# Reshaping a minibinder for the lactose-specific EIIA protein

Target, the PTS system lactose-specific EIIA component: MEDIEMIAFKIISNAGDVFSHMYEALQNAKKGNWEESDQHVKTADEKLKAAHLVQTDLIQKEAQGEKTSYSILMVHAQDHLANAILSQVMFQELIEIYRNKK

Starting minibinder, 91 residues: SPRLEVIEFVARYRELMRQYWEYMYKKEGGLFPSPEEAEKVRKRVRKDIKELVKRMKEFVEENKDDESLKKHRELLRELIKDFESIIKILA

Folding the sequences together gives this model.
Amino acid sequence: MEDIEMIAFKIISNAGDVFSHMYEALQNAKKGNWEESDQHVKTADEKLKAAHLVQTDLIQKEAQGEKTSYSILMVHAQDHLANAILSQVMFQELIEIYRNKK
Amino acid sequence: SPRLEVIEFVARYRELMRQYWEYMYKKEGGLFPSPEEAEKVRKRVRKDIKELVKRMKEFVEENKDDESLKKHRELLRELIKDFESIIKILA
């Protein structure tokens, strides 16, 4: 198991990248730059999956009886991940509004 | 609308994950005022998670043939997987 602070940092970093890439995807969608928008969405999806896999692995280990350490840093990292998941879904809906414009 | 429902599911998932992580942090750190308060929180969080899982599973089944919702169903399945494990943890 990687050090808990390193794990939390990976989650925080990837979650932040999700928001940044979805923001850029929306800006490109507003300009009609669909290739660039789609690439940012793809990158955000990769970052989200990476962060979420870390959390899922920790949860599954706890469910299997492995005791994990809980720290305020990890709780904070989880907040970043949950917010990233929600923001990704919300940004995607905004992007779809622009995709459907004529 | 289905897309709005997914946003609402994910918003609820976020809130319940926050409650789960707060519970685990307090439980492991001995930060609850009493064992009775810890049990009350555990039971409430577990119940709310089970209810959301039920609703998300119904959505996935009801929309299984809608290609426009494929990515949404995939996301919800991953969130359900987290919650299934958490339901066991909180048993």
């Amino acid at each position: 198991m990687e050090d808990i602070e390193m794990i939390a940092f990976k989650i925080i970093s990837n979650a932040g990248d999700v928001f940044s890439h979805m923001y850029e995807a929306l800006q490109n969608a507003k300009k009609g730059n669909w290739e660039e928008s789609d690439q940012h969405v793809k990158t955000a999806d990769e970052k989200l999956k990476a962060a979420h896999l870390v959390q899922t692995d920790l949860i599954q280990k706890e469910a299997q009886g492995e005791k994990t350490s809980y720290s305020i840093l990890m709780v904070h990292a989880q907040d970043h991940l949950a917010n990233a998941i929600l923001s990704q879904v919300m940004f995607q809906e905004l992007i779809e509004i622009y995709r459907n414009k004529k | 609308s289905p897309r709005l429902e997914v946003i609402e599911f994910v918003a609820r998932y976020r809130e319940l994950m926050r409650q789960y992580w707060e519970y685990m942090y307090k439980k492991e750190g001995g930060l609850f005022p009493s064992p009775e308060e810890a049990e009350k929180v555990r039971k409430r969080v577990r119940k709310d998670i089970k209810e959301l899982v039920k609703r998300m599973k119904e959505f996935v089944e009801e929309n299984k043939d809608d290609e426009s919702l494929k990515k949404h169903r995939e996301l919800l399945r991953e969130l359900i997987k987290d919650f299934e494990s958490i339901i066991k943890i909180l048993a």

The site is largely helical. The binder's first helix runs from target Glu93, over hydrophobic Val89, Leu86 and Ile85, to the loop bearing Tyr70. Its third helix meets target His52, Thr56 and Ile59. All structures and binding effects here are computed, not measured. Each mutant is compared with the template, the best design so far.

## 1. What follows from Arg3→Asn + Leu79→Thr?

Prediction: This mutant is expected to be a weaker binder. Position 3 trades its salt bridge with target Glu93 for a hydrogen bond, while position 79 loses faint contact with target His52 and Ile85. Either could matter.

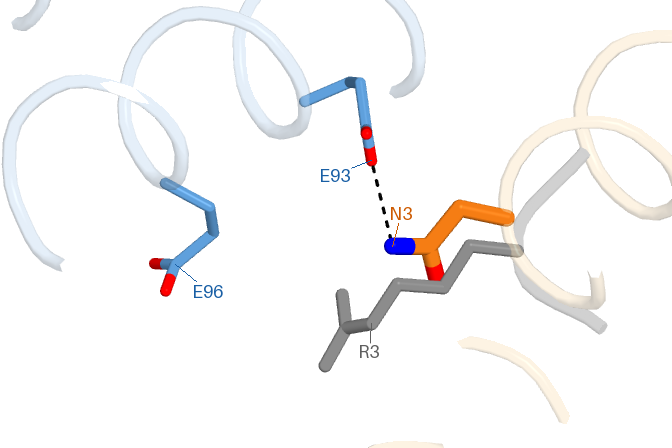
Arg3→Asn near target Glu93 and Glu96, with the old side chain gray, the new one orange and target residues blue. The close-ups each come from a single predicted structure, whose polar contacts are dashed; the discussion ignores those that don't recur across predictions.

## 2. How does Tyr25→Phe + Asp82→Leu fare?

Prediction: The pair is expected to hurt greatly. Phe25 preserves tyrosine's packing, but nonpolar Leu82 cannot make aspartate's hydrogen bonds to target His52 and Thr56, a plausible cause. Binder Tyr13 also loses its bond to target Gln55.

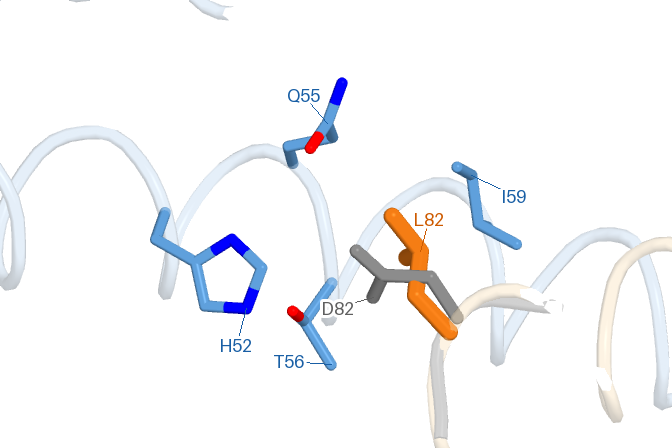
Asp82→Leu among target His52, Gln55, Thr56 and Ile59.

## 3. What does Trp21→Tyr + Glu78→Asp do?

Prediction: A stronger binder is expected, and it becomes the template. The smaller ring at 21 stays against target Tyr70 and Gln78, exchanging Met74 for Val75. Binder Tyr20 gains a hydrogen bond to target Tyr70, while position 78 still grazes target His52. The fit near the loop may improve.

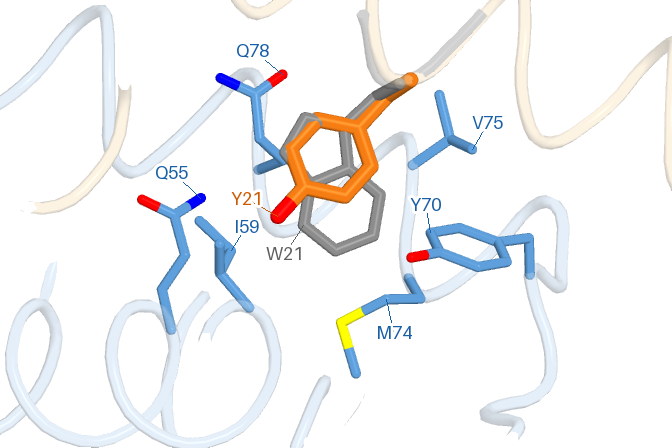
Trp21→Tyr beside target Tyr70, Met74, Val75 and Gln78.

## 4. What about Glu37→Lys + Asp82→Leu?

Prediction: These replacements are expected to hurt. Position 37, on the second helix, has no lasting target contact either way. Leu82 packs more widely than aspartate but forfeits the bonds to target His52 and Thr56, suggesting that packing is a poor substitute.

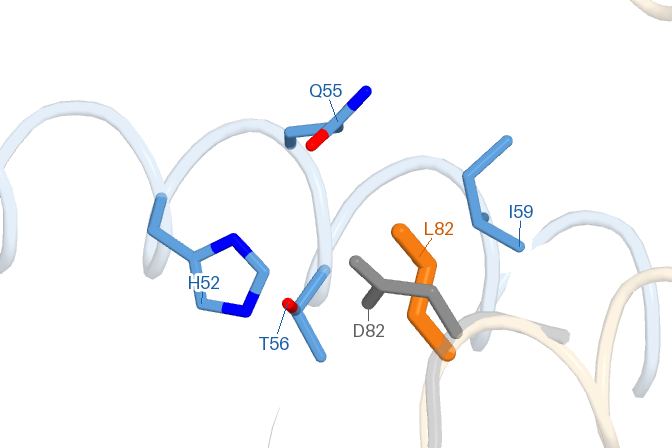
Asp82→Leu facing target His52, Gln55, Thr56 and Ile59.

## 5. How does Ile7→Val + Glu28→Gln compare?

Prediction: Binding is expected to stay about the same, so the template stands. The smaller Val7 still meets target Val89. Gln28 keeps a hydrogen bond to the target backbone at Tyr70 and adds one at Thr68, without evident net benefit.

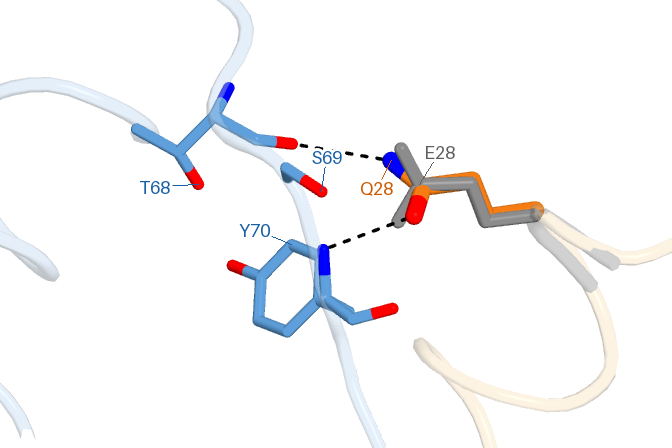
Glu28→Gln beside target Thr68, Ser69 and Tyr70.

## 6. What comes of Tyr13→Leu + Met17→Leu?

Prediction: A much weaker binder is expected. Lacking tyrosine's reach and hydroxyl, Leu13 loses the bond to target Gln55 and makes no stable contact, which may explain the drop. Position 17 remains marginal, and binder Tyr20 loses its bond to target Tyr70.

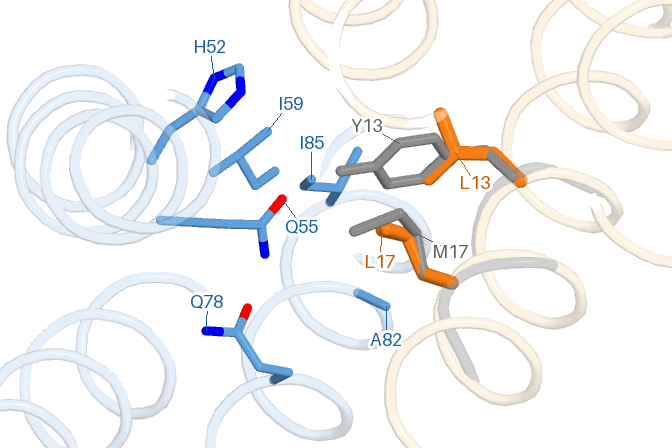
Tyr13→Leu + Met17→Leu near target Gln55, Ile59, Gln78 and Ala82.

## 7. What is the effect of Arg18→Leu + Asp82→Thr?

Prediction: Together they are expected to hurt badly. Thr82 still bonds to target His52 but loses Thr56 and Ile59, and binder Tyr13 releases target Gln55. Position 18 touches only lightly before and after, so suspicion falls on the lost aspartate.

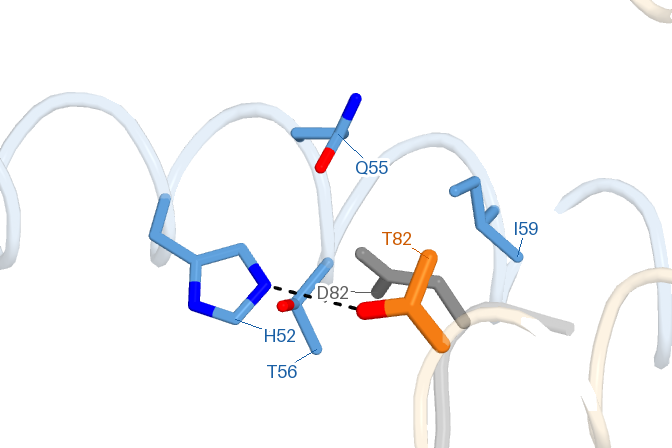
Asp82→Thr with target His52, Gln55, Thr56 and Ile59.

## 8. Where does Tyr21→Thr + Tyr25→Trp lead?

Prediction: The mutant is expected to be a weaker binder. Thr21 retains tyrosine's partners, and the larger Trp25 adds target Tyr70 and Val75 to its own. These contacts do not explain the decline.

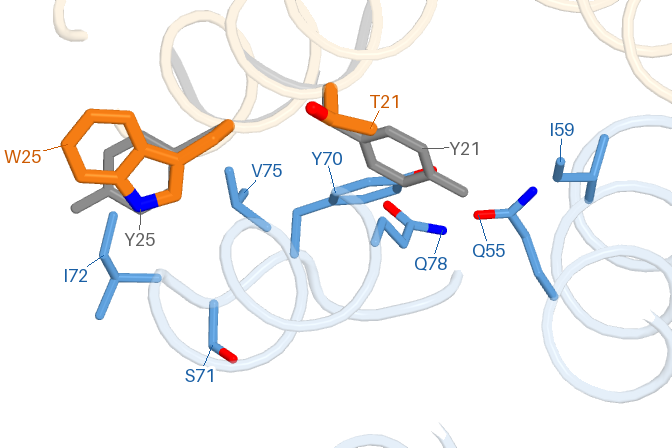
Tyr21→Thr + Tyr25→Trp near target Tyr70, Ile72, Val75 and Gln78.

## 9. What happens with Tyr21→Phe + Ile86→Trp?

Prediction: Much weaker binding is expected. Phe21 loses target Val75, and bulky Trp86 finds no partner beyond target Ile59. Binder Ile7, Tyr20 and Met24 lose contacts while Met17 gains some, perhaps because the binder sits differently.

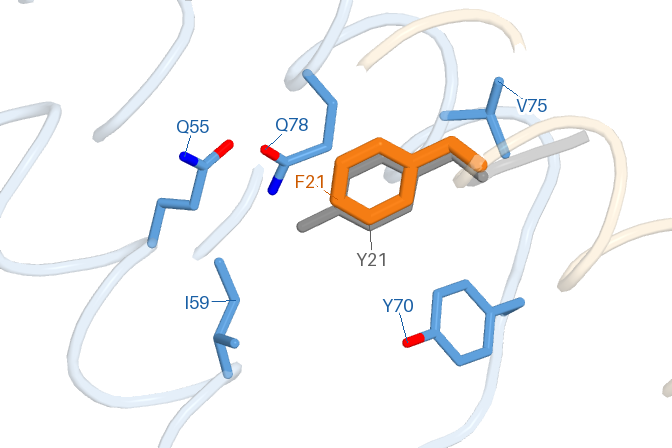
Tyr21→Phe beside target Tyr70, Val75 and Gln78.

## 10. How does Val10→Leu + Leu79→Phe perform?

Prediction: These larger side chains are expected to hurt considerably. Position 10 shifts from target Ile85 to Val89, keeping Leu86, while Phe79 rests against target His52 and Ile85. Binder Ile7 and Ala11 lose their packing, which suggests crowding.

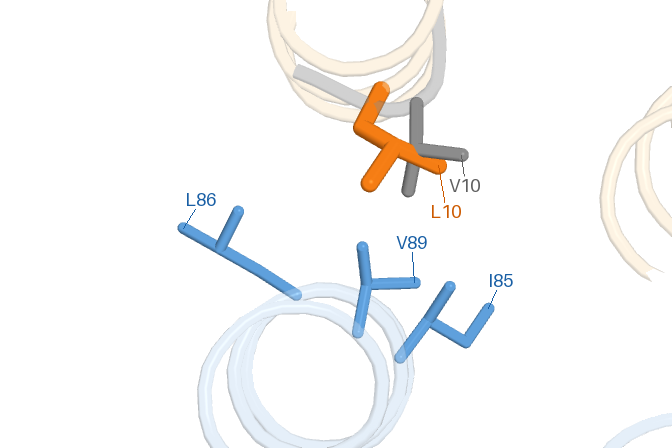
Val10→Leu facing target Ile85, Leu86 and Val89.

## 11. What follows from Leu4→Met + Glu28→Gln?

Prediction: The pair is expected to help, and both replacements enter the template. Glutamine's amide can donate hydrogen bonds, unlike glutamate's carboxylate, and again engages the target backbone at Thr68. Met4 makes no persistent contact, though binder Ile7 gains target Met90 and binder Tyr25 gains target Tyr70. Given mutant 5, Gln28 cannot take sole credit.

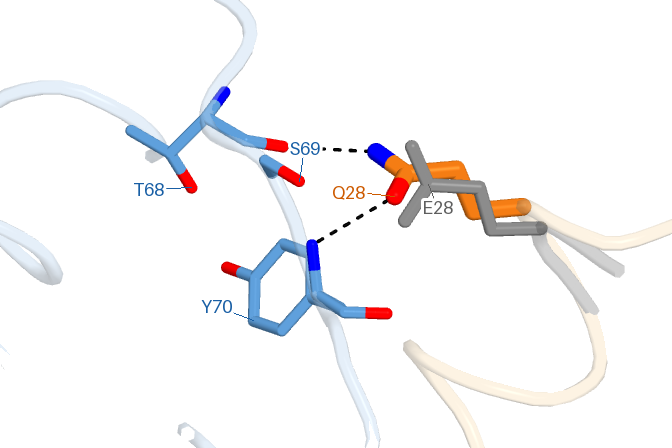
Glu28→Gln along target Thr68, Ser69 and Tyr70.

## 12. What does Met17→Asn + Arg18→Leu do?

Prediction: Little change is expected, and the template stays. Asn17 remains peripheral, while Leu18 lies against target Asp79. A new salt bridge from binder Arg14 to that aspartate may offset the loss of binder Tyr20's hydrogen bond.

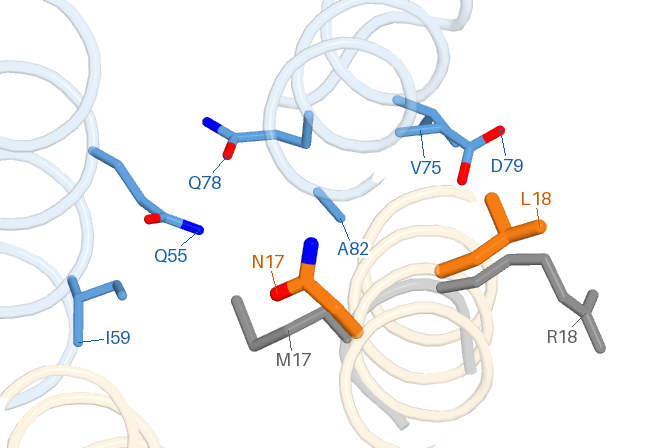
Met17→Asn + Arg18→Leu near target Gln55, Gln78, Asp79 and Ala82.

## 13. How does Arg14→Leu + Tyr20→Leu fare?

Prediction: This is expected to be a far weaker binder. In the template, Arg14 hydrogen-bonds to target Asn83, and Tyr20 to target Tyr70. Leucine side chains can do neither, but the mutant cannot be placed reliably on the target, so the cause is uncertain.

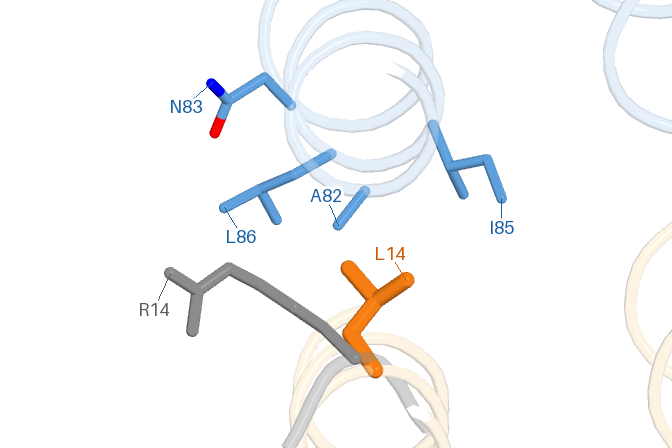
Arg14→Leu with target Ala82, Asn83, Ile85 and Leu86.

## 14. What about Met17→Asn + Met24→Tyr?

Prediction: The combination is expected to hurt greatly. Asn17 again makes only glancing contact. Tyr24 adds hydrogen bonds to target Glu62 and the Thr68 backbone, yet binder Tyr20, Tyr21 and Tyr25 all lose contacts. Since mutant 12 tolerates Asn17, the rigid ring may be disturbing its neighbours.

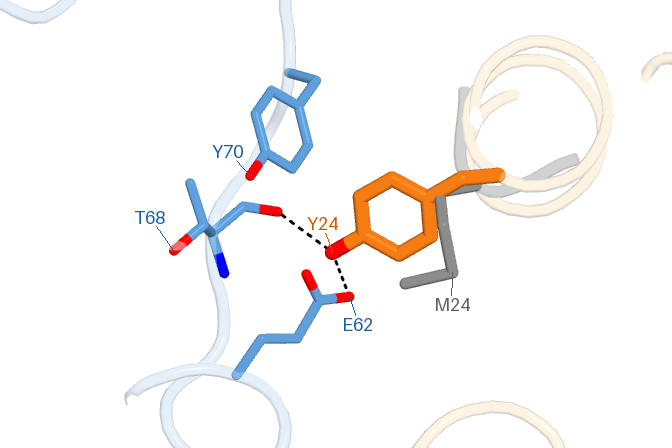
Met24→Tyr beside target Glu62, Thr68 and Tyr70.

## 15. What comes of Arg14→Pro + Arg18→Met?

Prediction: A much weaker binder is expected. Met18 gains packing against target Val75 and Asp79, but Pro14 loses target Asn83, keeping only Ala82. Proline lacks a backbone amide hydrogen and may also distort the helix.

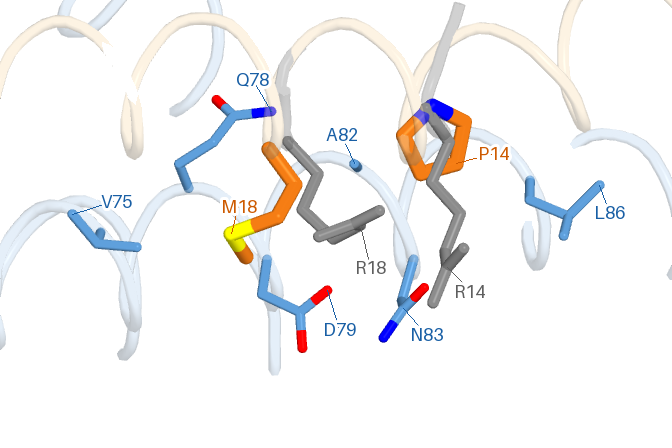
Arg14→Pro + Arg18→Met near target Val75, Asp79, Ala82 and Asn83.

## 16. How does Arg3→Thr + Arg14→Phe compare?

Prediction: This mutant is expected to be a stronger binder and becomes the template. Phe14 gives up target Asn83 but lies against Gln78, Leu81, Ala82 and Ile85. Thr3, like Asn3 earlier, swaps the salt bridge with target Glu93 for a hydrogen bond. Burial of the ring plausibly contributes, although neither replacement is tested alone.

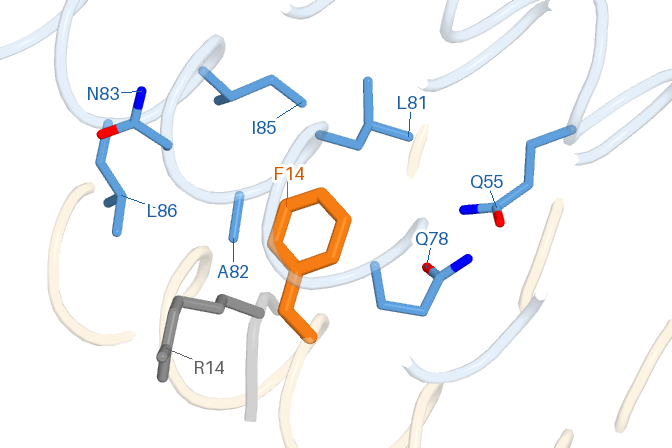
Arg14→Phe among target Gln78, Leu81, Ala82 and Ile85.

## What this target wants

Mutant 16 is the best design, expected to be a far stronger binder than the starting one. It carries Arg3→Thr + Leu4→Met + Arg14→Phe + Trp21→Tyr + Glu28→Gln + Glu78→Asp.

Final sequence: SPTMEVIEFVARYFELMRQYYEYMYKKQGGLFPSPEEAEKVRKRVRKDIKELVKRMKEFVEENKDDESLKKHRELLRDLIKDFESIIKILA

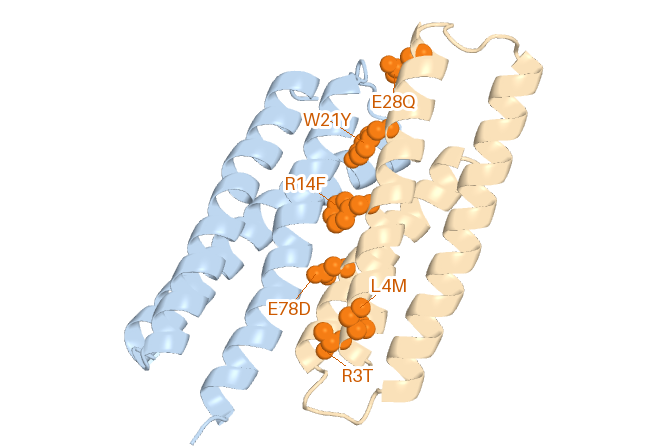
The final complex, with the target pale blue, the binder pale orange and replaced side chains as orange spheres.

Because replacements come in pairs, preferences at single positions are inferences. Along the first helix, the predictions favor aliphatic residues at 7 and 10 and phenylalanine at 14, covering the target's hydrophobic face from Leu81 to Val89. Around target Tyr70, they favor aromatic Tyr21 and Tyr25, flexible Met24, and an amide at 28 that bonds to the loop backbone.

They also favor polar anchors: binder Tyr13 and Tyr21 to target Gln55, and especially binder Asp82 to target His52 and Thr56. In the final model, binder Thr3, Arg18 and Ser85 pair with target Glu93, Asp79 and Gln60 respectively, while binder Ile86 and Ile89 cover target Ile59 and Ala63.

The predictions disfavor mutants with leucine or threonine at binder position 82, leucine at 13, leucine or proline at 14, or added bulk at 10, 24, 79 or 86. New contacts appear to be worth little when established ones are lost.